# Mutating an antibody against flagellar protein FlbD

Our target is flagellar protein FlbD from Bacillales: MITLTNFKGDTFTLNAMYIEKVESLPDTTITLVNGKKYFVKETEKEVSKLSQRFYEKIGMLPWHQQVGEESGK

We start from this antibody Fv, numbered sequentially along each chain: VH: QITLKESGPTLVKPTQTLTLTCTVSGFSLTDYRVHWIRQPPGKALEWLGVIYAFGYTAYNAAFMSRLTITKDNSKNQVVLTMNNMDPVDTATYYCAREDKKDGISGYWGQGTLVTVSS VL: DIQMTQSPSSLSASVGDRVTITCKASQDIDDALAWYQQKPGKAPKLLIYDASNRATGVPDRFSGSGYGTDFTFTISSLQPEDIATYFCQQTFSYRRTFGQGTKLEIK

Predicted structure:
Amino acid sequence: MITLTNFKGDTFTLNAMYIEKVESLPDTTITLVNGKKYFVKETEKEVSKLSQRFYEKIGMLPWHQQVGEESGK
Amino acid sequence: QITLKESGPTLVKPTQTLTLTCTVSGFSLTDYRVHWIRQPPGKALEWLGVIYAFGYTAYNAAFMSRLTITKDNSKNQVVLTMNNMDPVDTATYYCAREDKKDGISGYWGQGTLVTVSS
Amino acid sequence: DIQMTQSPSSLSASVGDRVTITCKASQDIDDALAWYQQKPGKAPKLLIYDASNRATGVPDRFSGSGYGTDFTFTISSLQPEDIATYFCQQTFSYRRTFGQGTKLEIK
């Protein structure tokens, strides 16, 4: 989950796995794979970096998946 | 051609309210965010806040109790209101347009010096 | 908020010298860093955006590099007209922050 800020100034959490795209339209707009849209105060770069950090954390939690092998480690 | 120009009083007494107007040309306020930044004489630039294309705002926490940014899209005006001015608020005040793609402030007003003294 | 620490605070150099200014972010900001030149009584002028891209009309002697937290601004051969104060700014967060500035003077 990543933490974002809506235009009212309230924080909310979003599952970054469901983000289809992030655009400036004209303010930052997150489109989910189900077509739902969120408008946030964060920049495109900030949303992209938060999403990247989330993917890295998920990969670290299942260490076996991180190496890309069936190793029995 | 894109321009921004700050206007308002150059002298304000302590405790008074400052009101500055940024008049823009060459772009629509419905499409771009506008920031207010100030610079005390001889000191660093200090971000005050932003008004979003949709009209929402975000403020520097140090100023949010006394700072309001509003706009009138049809008049091409962004307005800064700062209450309870103090001599430490003496600065040049700038408005600047944020570019859509990368958030860079490539277009700045010339700035207006506001002096706060008795 | 993201703190930007700029060094040195002042610098004296001769015409033709290579000048280097650094900026450090308190957290990872990717390449979201801009460099500005400001002459007395003037608004800041954008020189570099996204850490390494020159803005339109900026001479080739100005360059930038860095990613993450450590950024460098370079003037390859100092000219008399380059006397100014230089600032970095992070553009990663909507809550913008600036470095304290580097005042550049001629020896």

Every structure and every change in binding here is predicted, not measured.

## Heavy-chain Y52L

For the binder carrying heavy-chain Y52L, predicted association is disfavored relative to the starting design. In CDR-H2, the tyrosine rests against target F7, D27 and K41 and hydrogen-bonds to the K41 backbone. Leucine, shorter and without a hydroxyl, loses K41 altogether, while heavy-chain F54 loses target F39. Those losses probably matter in this setting, and we keep the tyrosine.

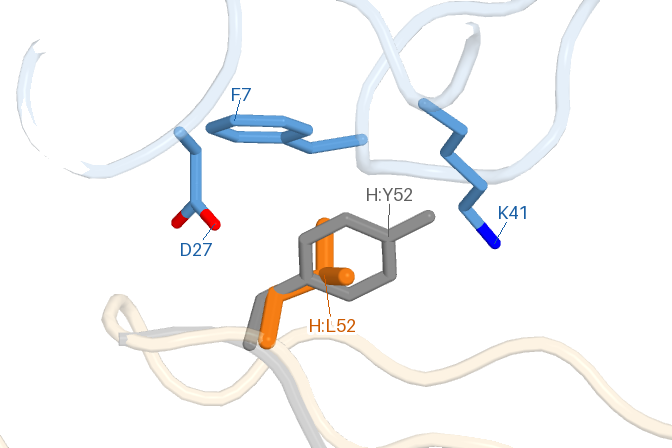
Heavy-chain Y52L, with the old side chain in gray, the new one in orange, and target F7, D27 and K41 in blue. The close-ups each come from a single predicted structure, whose polar contacts are dashed; the text follows the consensus of the predictions, so the two can differ.

## Heavy-chain T57G

The heavy-chain T57G mutant is predicted to perform better than the starting design. This CDR-H2 position hydrogen-bonds to target K41 through its backbone, which glycine can do too. Neighboring heavy-chain A58 now settles against K41, perhaps because glycine lets the loop adjust, although heavy-chain F54 and light-chain D28 give up some contacts. We carry T57G forward.

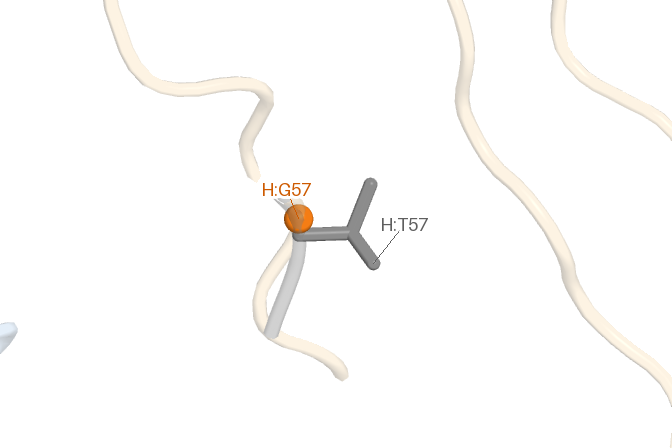
A close view of heavy-chain T57G.

## Light-chain F92Q

In this binder, light-chain F92Q reduces predicted binding. The CDR-L3 phenylalanine lies across target helix residues K45, E46 and K49. Glutamine keeps the backbone hydrogen bond to target T43 but leaves E46, which bonds to light-chain S93 instead. Light-chain D31 also loses its salt bridge to K45. The broad ring seems the better cover for these side chains' carbon stems, so it stays.

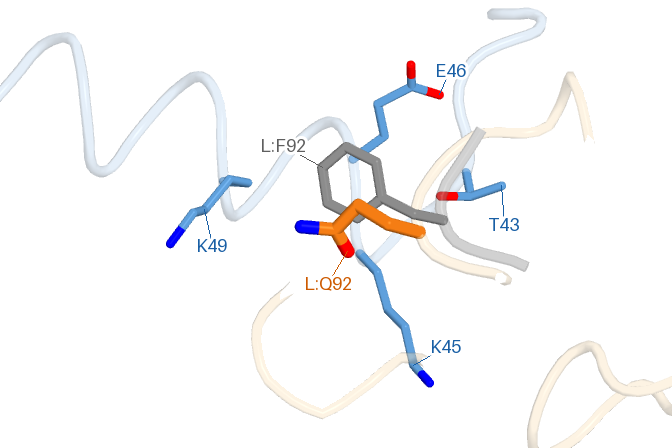
Light-chain F92Q beside target T43, K45, E46 and K49.

## Heavy-chain F54N

With heavy-chain F54N, computed association is on par with the best design so far. This CDR-H2 residue trades packing against target D27 and F39 for packing against F7, and its backbone still bonds to D27. The ring looks dispensable, but with nothing gained we leave the design alone.

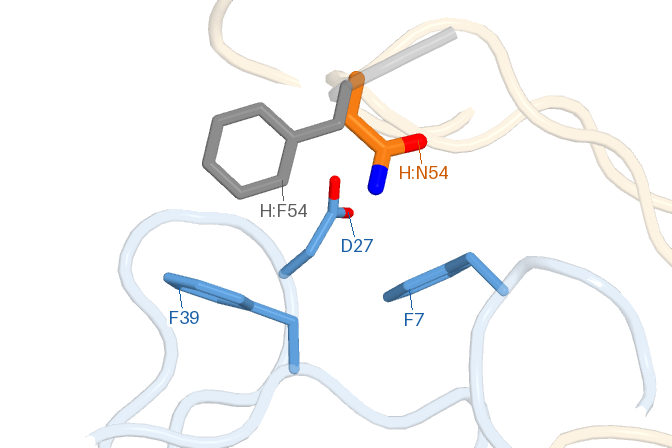
Heavy-chain F54N with target F7, D27 and F39.

## Heavy-chain G57T/D102S/G106D with light-chain Y94F

The mutant combining heavy-chain G57T/D102S/G106D with light-chain Y94F is predicted to perform worse than the best design so far. Restoring threonine undoes our earlier mutation, and heavy-chain A58 leaves target K41. In CDR-L3, light-chain F94 still meets target K41 and E42 but lacks the backbone hydrogen bond to E46. Neither CDR-H3 position holds a consistent contact before or after. The reversal is a likely contributor, though the others may matter, and we keep none.

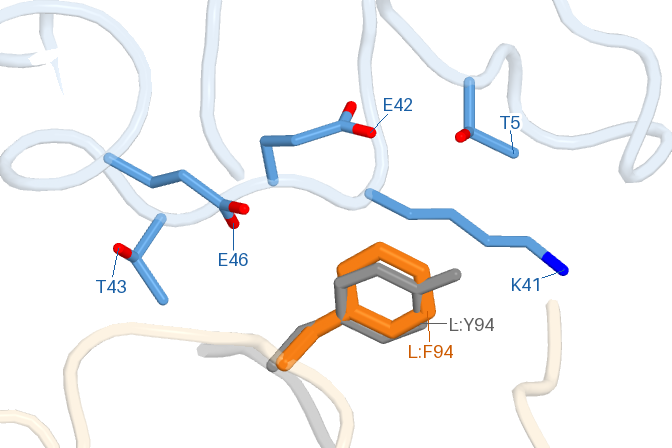
Light-chain Y94F among target T5, K41, E42, T43 and E46.

## Heavy-chain Y32V/R33N/Y56F with light-chain S93E

Together, heavy-chain Y32V/R33N/Y56F and light-chain S93E sharply reduce predicted binding. Consider the charges. In CDR-H1, heavy-chain R33 forms a salt bridge with target D27 and a hydrogen bond to the P26 backbone, whereas asparagine only grazes them. Light-chain E93, meanwhile, brings a negative charge against target E46. Heavy-chain positions 32 and 56 keep their contacts. Either charge change could explain the drop, and we discard the set.

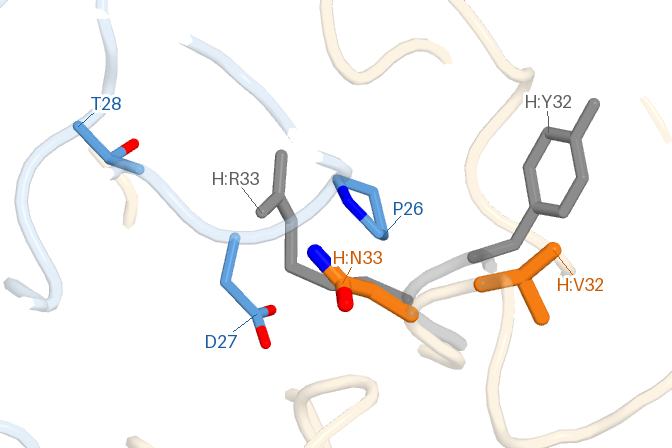
Heavy-chain Y32V/R33N near target P26, D27 and T28.

## Heavy-chain F54A

For the binder carrying heavy-chain F54A, predicted association is favored over the best design so far. Alanine gives up packing against target D27 and F39, picks up F7, and keeps the backbone bond to D27. Notice that asparagine makes the same trade without a gain, so contacts alone don't explain this. Perhaps a small nonpolar group suits the F7 ring better than an amide does. F54A joins T57G.

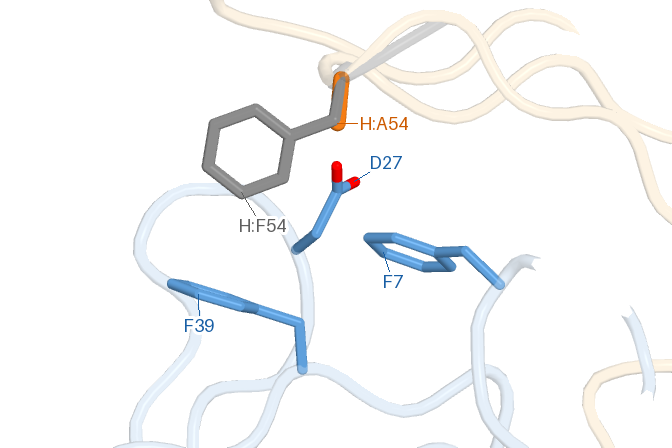
Heavy-chain F54A with target F7, D27 and F39.

## Light-chain T91N

The light-chain T91N mutant is expected to perform on par with the best design so far. At this CDR-L3 position, both small polar residues merely brush target T43, so little seems to be at stake. We stay with threonine.

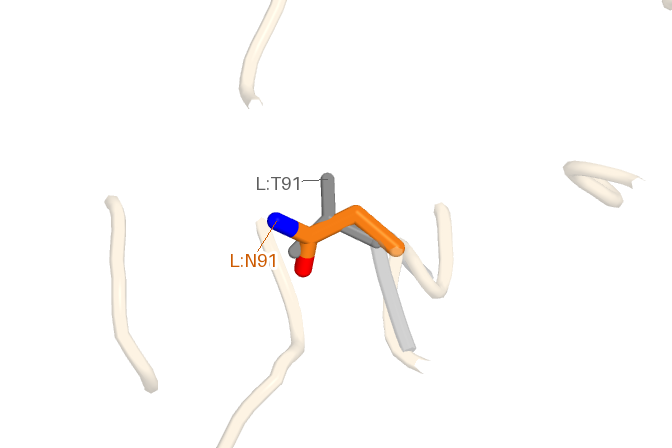
A close view of light-chain T91N.

## Light-chain D28S/D30T/A32I/F92Q

Light-chain D28S/D30T/A32I/F92Q greatly reduces predicted binding. The mutant cannot be placed reliably on the target, so we can only discuss what is taken away. In CDR-L1, light-chain D28 and D30 form salt bridges with target K49, and A32 lightly touches target K45. Removing both acids, on top of the already unfavorable F92Q, plausibly undermines the hold on the helix. We keep none of them.

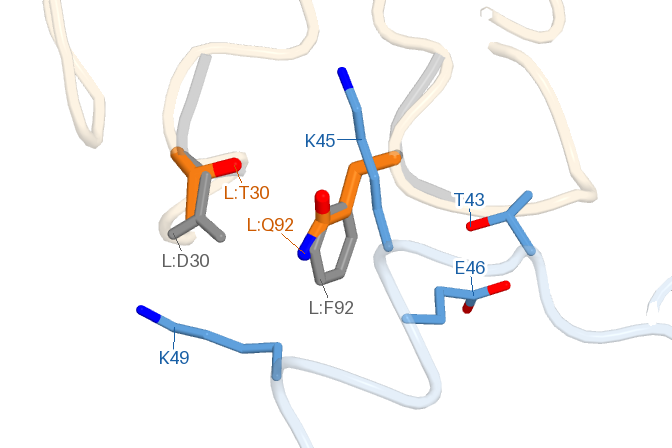
Light-chain D30T/F92Q, laid onto the earlier design's pose, with target T43, K45, E46 and K49.

## Light-chain D30I

With light-chain D30I, modelled association matches that of the best design so far. The salt bridge to target K49 disappears, but isoleucine lies against both K45 and K49. Lysine has a long hydrocarbon stem, and covering it may repay the lost charge pair. The aspartate stays.

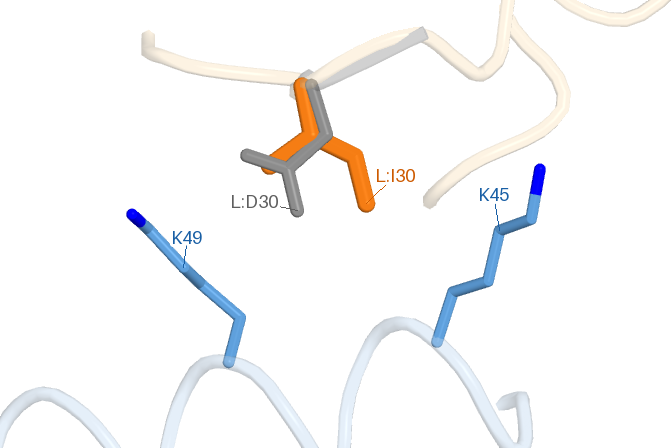
Light-chain D30I beside target K45 and K49.

## Heavy-chain Y52L on the T57G/F54A background

Made on this background, the heavy-chain Y52L mutant is predicted to perform about as well as the best design so far. Of the tyrosine's partners, leucine retains only target F7. Heavy-chain R33 gains packing against target P26, while light-chain Y94 loses target E42. The same mutation is unfavorable in the starting design, so its cost apparently depends on the surrounding loop. We do not adopt it here.

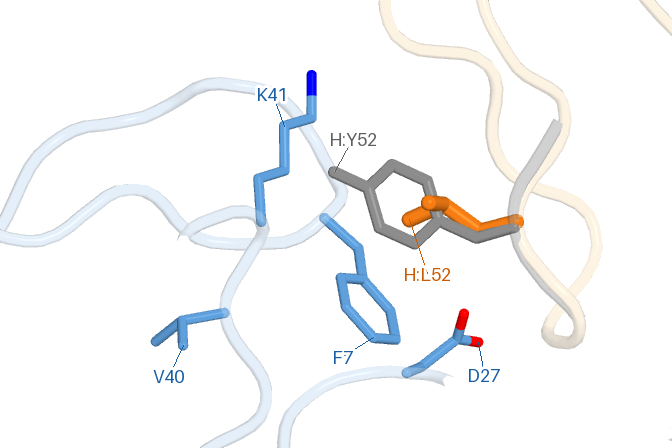
Heavy-chain Y52L with target F7, D27, V40 and K41.

## Heavy-chain A58D

In this binder, heavy-chain A58D strongly reduces predicted binding. The CDR-H2 aspartate stays against target K41 and even adds a salt bridge, but heavy-chain G57 loses its backbone hydrogen bond to that lysine. The new charge pair may not cover the lost bond and the cost of stripping water from a carboxylate. We keep alanine.

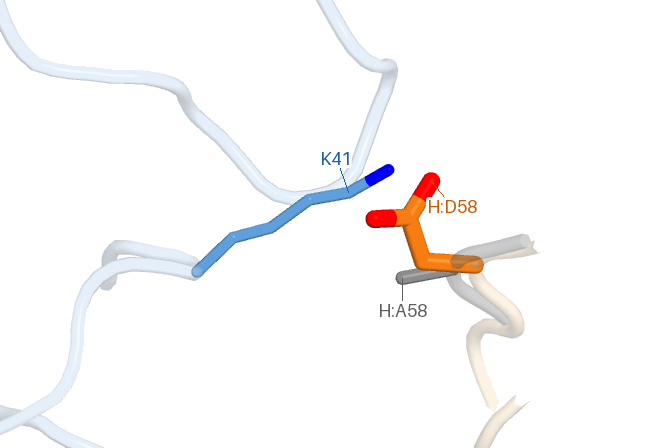
Heavy-chain A58D next to target K41.

## Heavy-chain Y52K

For the binder carrying heavy-chain Y52K, computed association is disfavored relative to the best design so far. Lysine still meets target F7 and D27 and bonds to the K41 backbone. However, packing against K41 goes, as does the bond from heavy-chain G57. A positive charge may sit poorly beside that lysine, and we set the mutant aside.

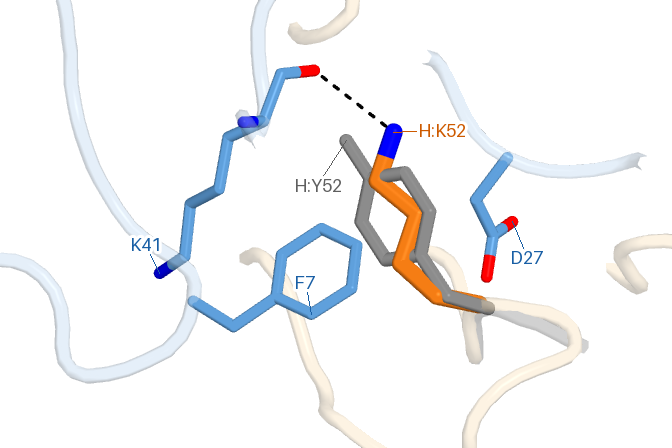
Heavy-chain Y52K, with the old binder laid onto the new pose, near target F7, D27 and K41.

## Heavy-chain Y52D

The heavy-chain Y52D mutant is predicted to perform far worse than the best design so far. Aspartate keeps target F7 and D27 as neighbors but loses K41. Leucine also loses K41 on this background without a penalty, which points to repulsion between the new acid and D27. We reject it.

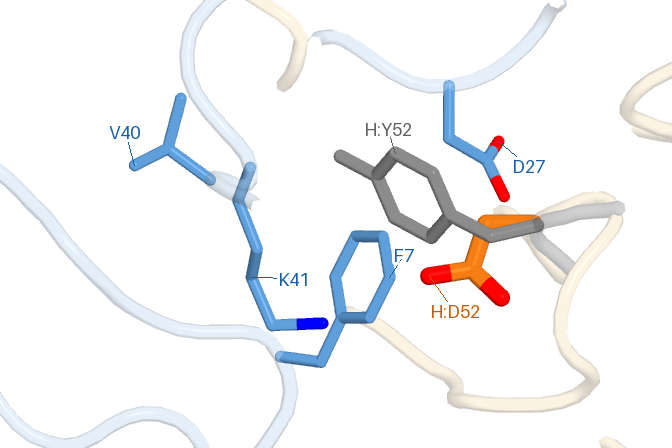
Heavy-chain Y52D with target F7, D27, V40 and K41.

## Heavy-chain Y52Q with light-chain D28E/D30E/Y94F

Combining heavy-chain Y52Q with light-chain D28E/D30E/Y94F severely reduces predicted binding. The glutamine loses target K41, and light-chain F94 loses target E42. Both glutamates preserve the charge yet miss the salt bridges to target K49, suggesting that length matters. Heavy-chain R33 also loses its bridge to target D27 and its bond to P26. We cannot blame any one mutation, and none goes forward.

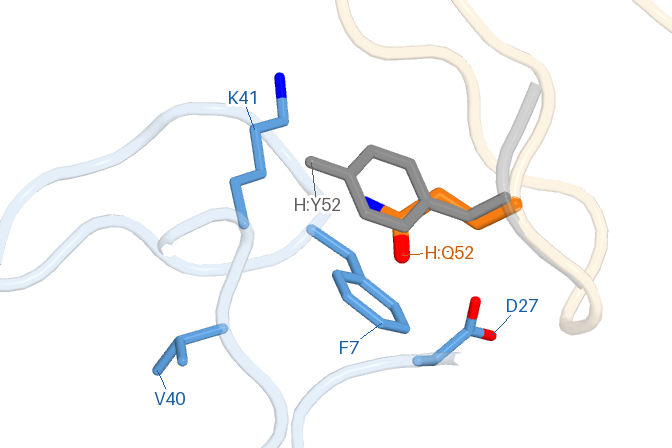
Heavy-chain Y52Q with target F7, D27, V40 and K41.

## Heavy-chain Y52L/Y56F/K100H/I104T

With heavy-chain Y52L/Y56F/K100H/I104T, predicted association is favored over the best design so far. Heavy-chain L52 again keeps only target F7, which heavy-chain F56 contacts just as its tyrosine predecessor does. In CDR-H3, a lysine that skims target S24 becomes a histidine resting against P26, while heavy-chain position 104 still has no lasting contact. Heavy-chain R33 also closes onto P26. A ring against proline and less polar surroundings for F7 could both help, but we cannot assign the credit. We keep the whole set.

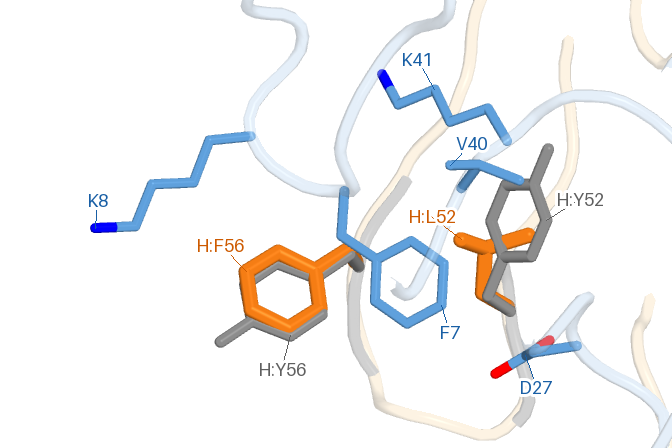
Heavy-chain Y52L/Y56F among target F7, K8, D27, V40 and K41.

## The resulting design

The best design overall carries heavy-chain Y52L/F54A/Y56F/T57G/K100H/I104T with an unchanged light chain. Its interface is modelled with confidence, and it is predicted to bind far better than the start.

Here is its sequence: VH: QITLKESGPTLVKPTQTLTLTCTVSGFSLTDYRVHWIRQPPGKALEWLGVILAAGFGAYNAAFMSRLTITKDNSKNQVVLTMNNMDPVDTATYYCAREDHKDGTSGYWGQGTLVTVSS VL: DIQMTQSPSSLSASVGDRVTITCKASQDIDDALAWYQQKPGKAPKLLIYDASNRATGVPDRFSGSGYGTDFTFTISSLQPEDIATYFCQQTFSYRRTFGQGTKLEIK

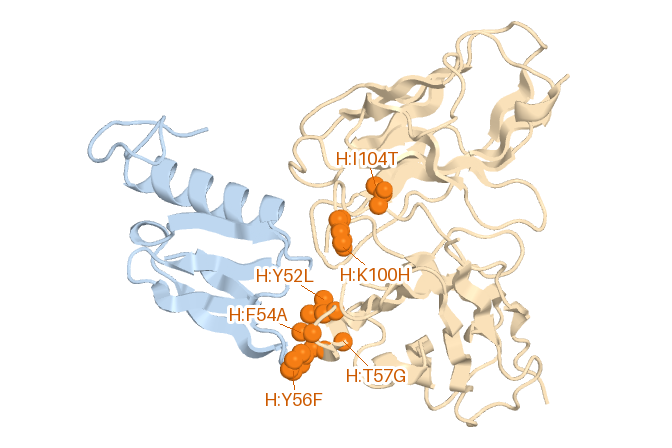
The whole final complex, with the target in pale blue, the binder in pale orange, and side chains that differ from the start as orange spheres.

## What FlbD wants from a binder

Around target F7, the predictions favor nonpolar heavy-chain side chains: a small alanine at 54, an aromatic ring at 56, and tyrosine or, in the remodelled loop, leucine at 52. Target P26 and D27 are held by heavy-chain R33 and the backbone of 53 and 54, with H100 a possible help. At target K41, the favored heavy-chain pair is G57 and A58.

Along the target helix, the predictions favor keeping light-chain F92, with Y94 nearby and light-chain aspartates 28, 30, 31 and 50 facing target K45 and K49, although position 30 also accepts isoleucine.

They argue against aspartate or lysine at heavy-chain 52, and against combinations that remove heavy-chain R33 or both salt bridges to target K49. They also warn against aspartate at heavy-chain 58, where a new salt bridge comes with a lost backbone bond and much weaker predicted binding.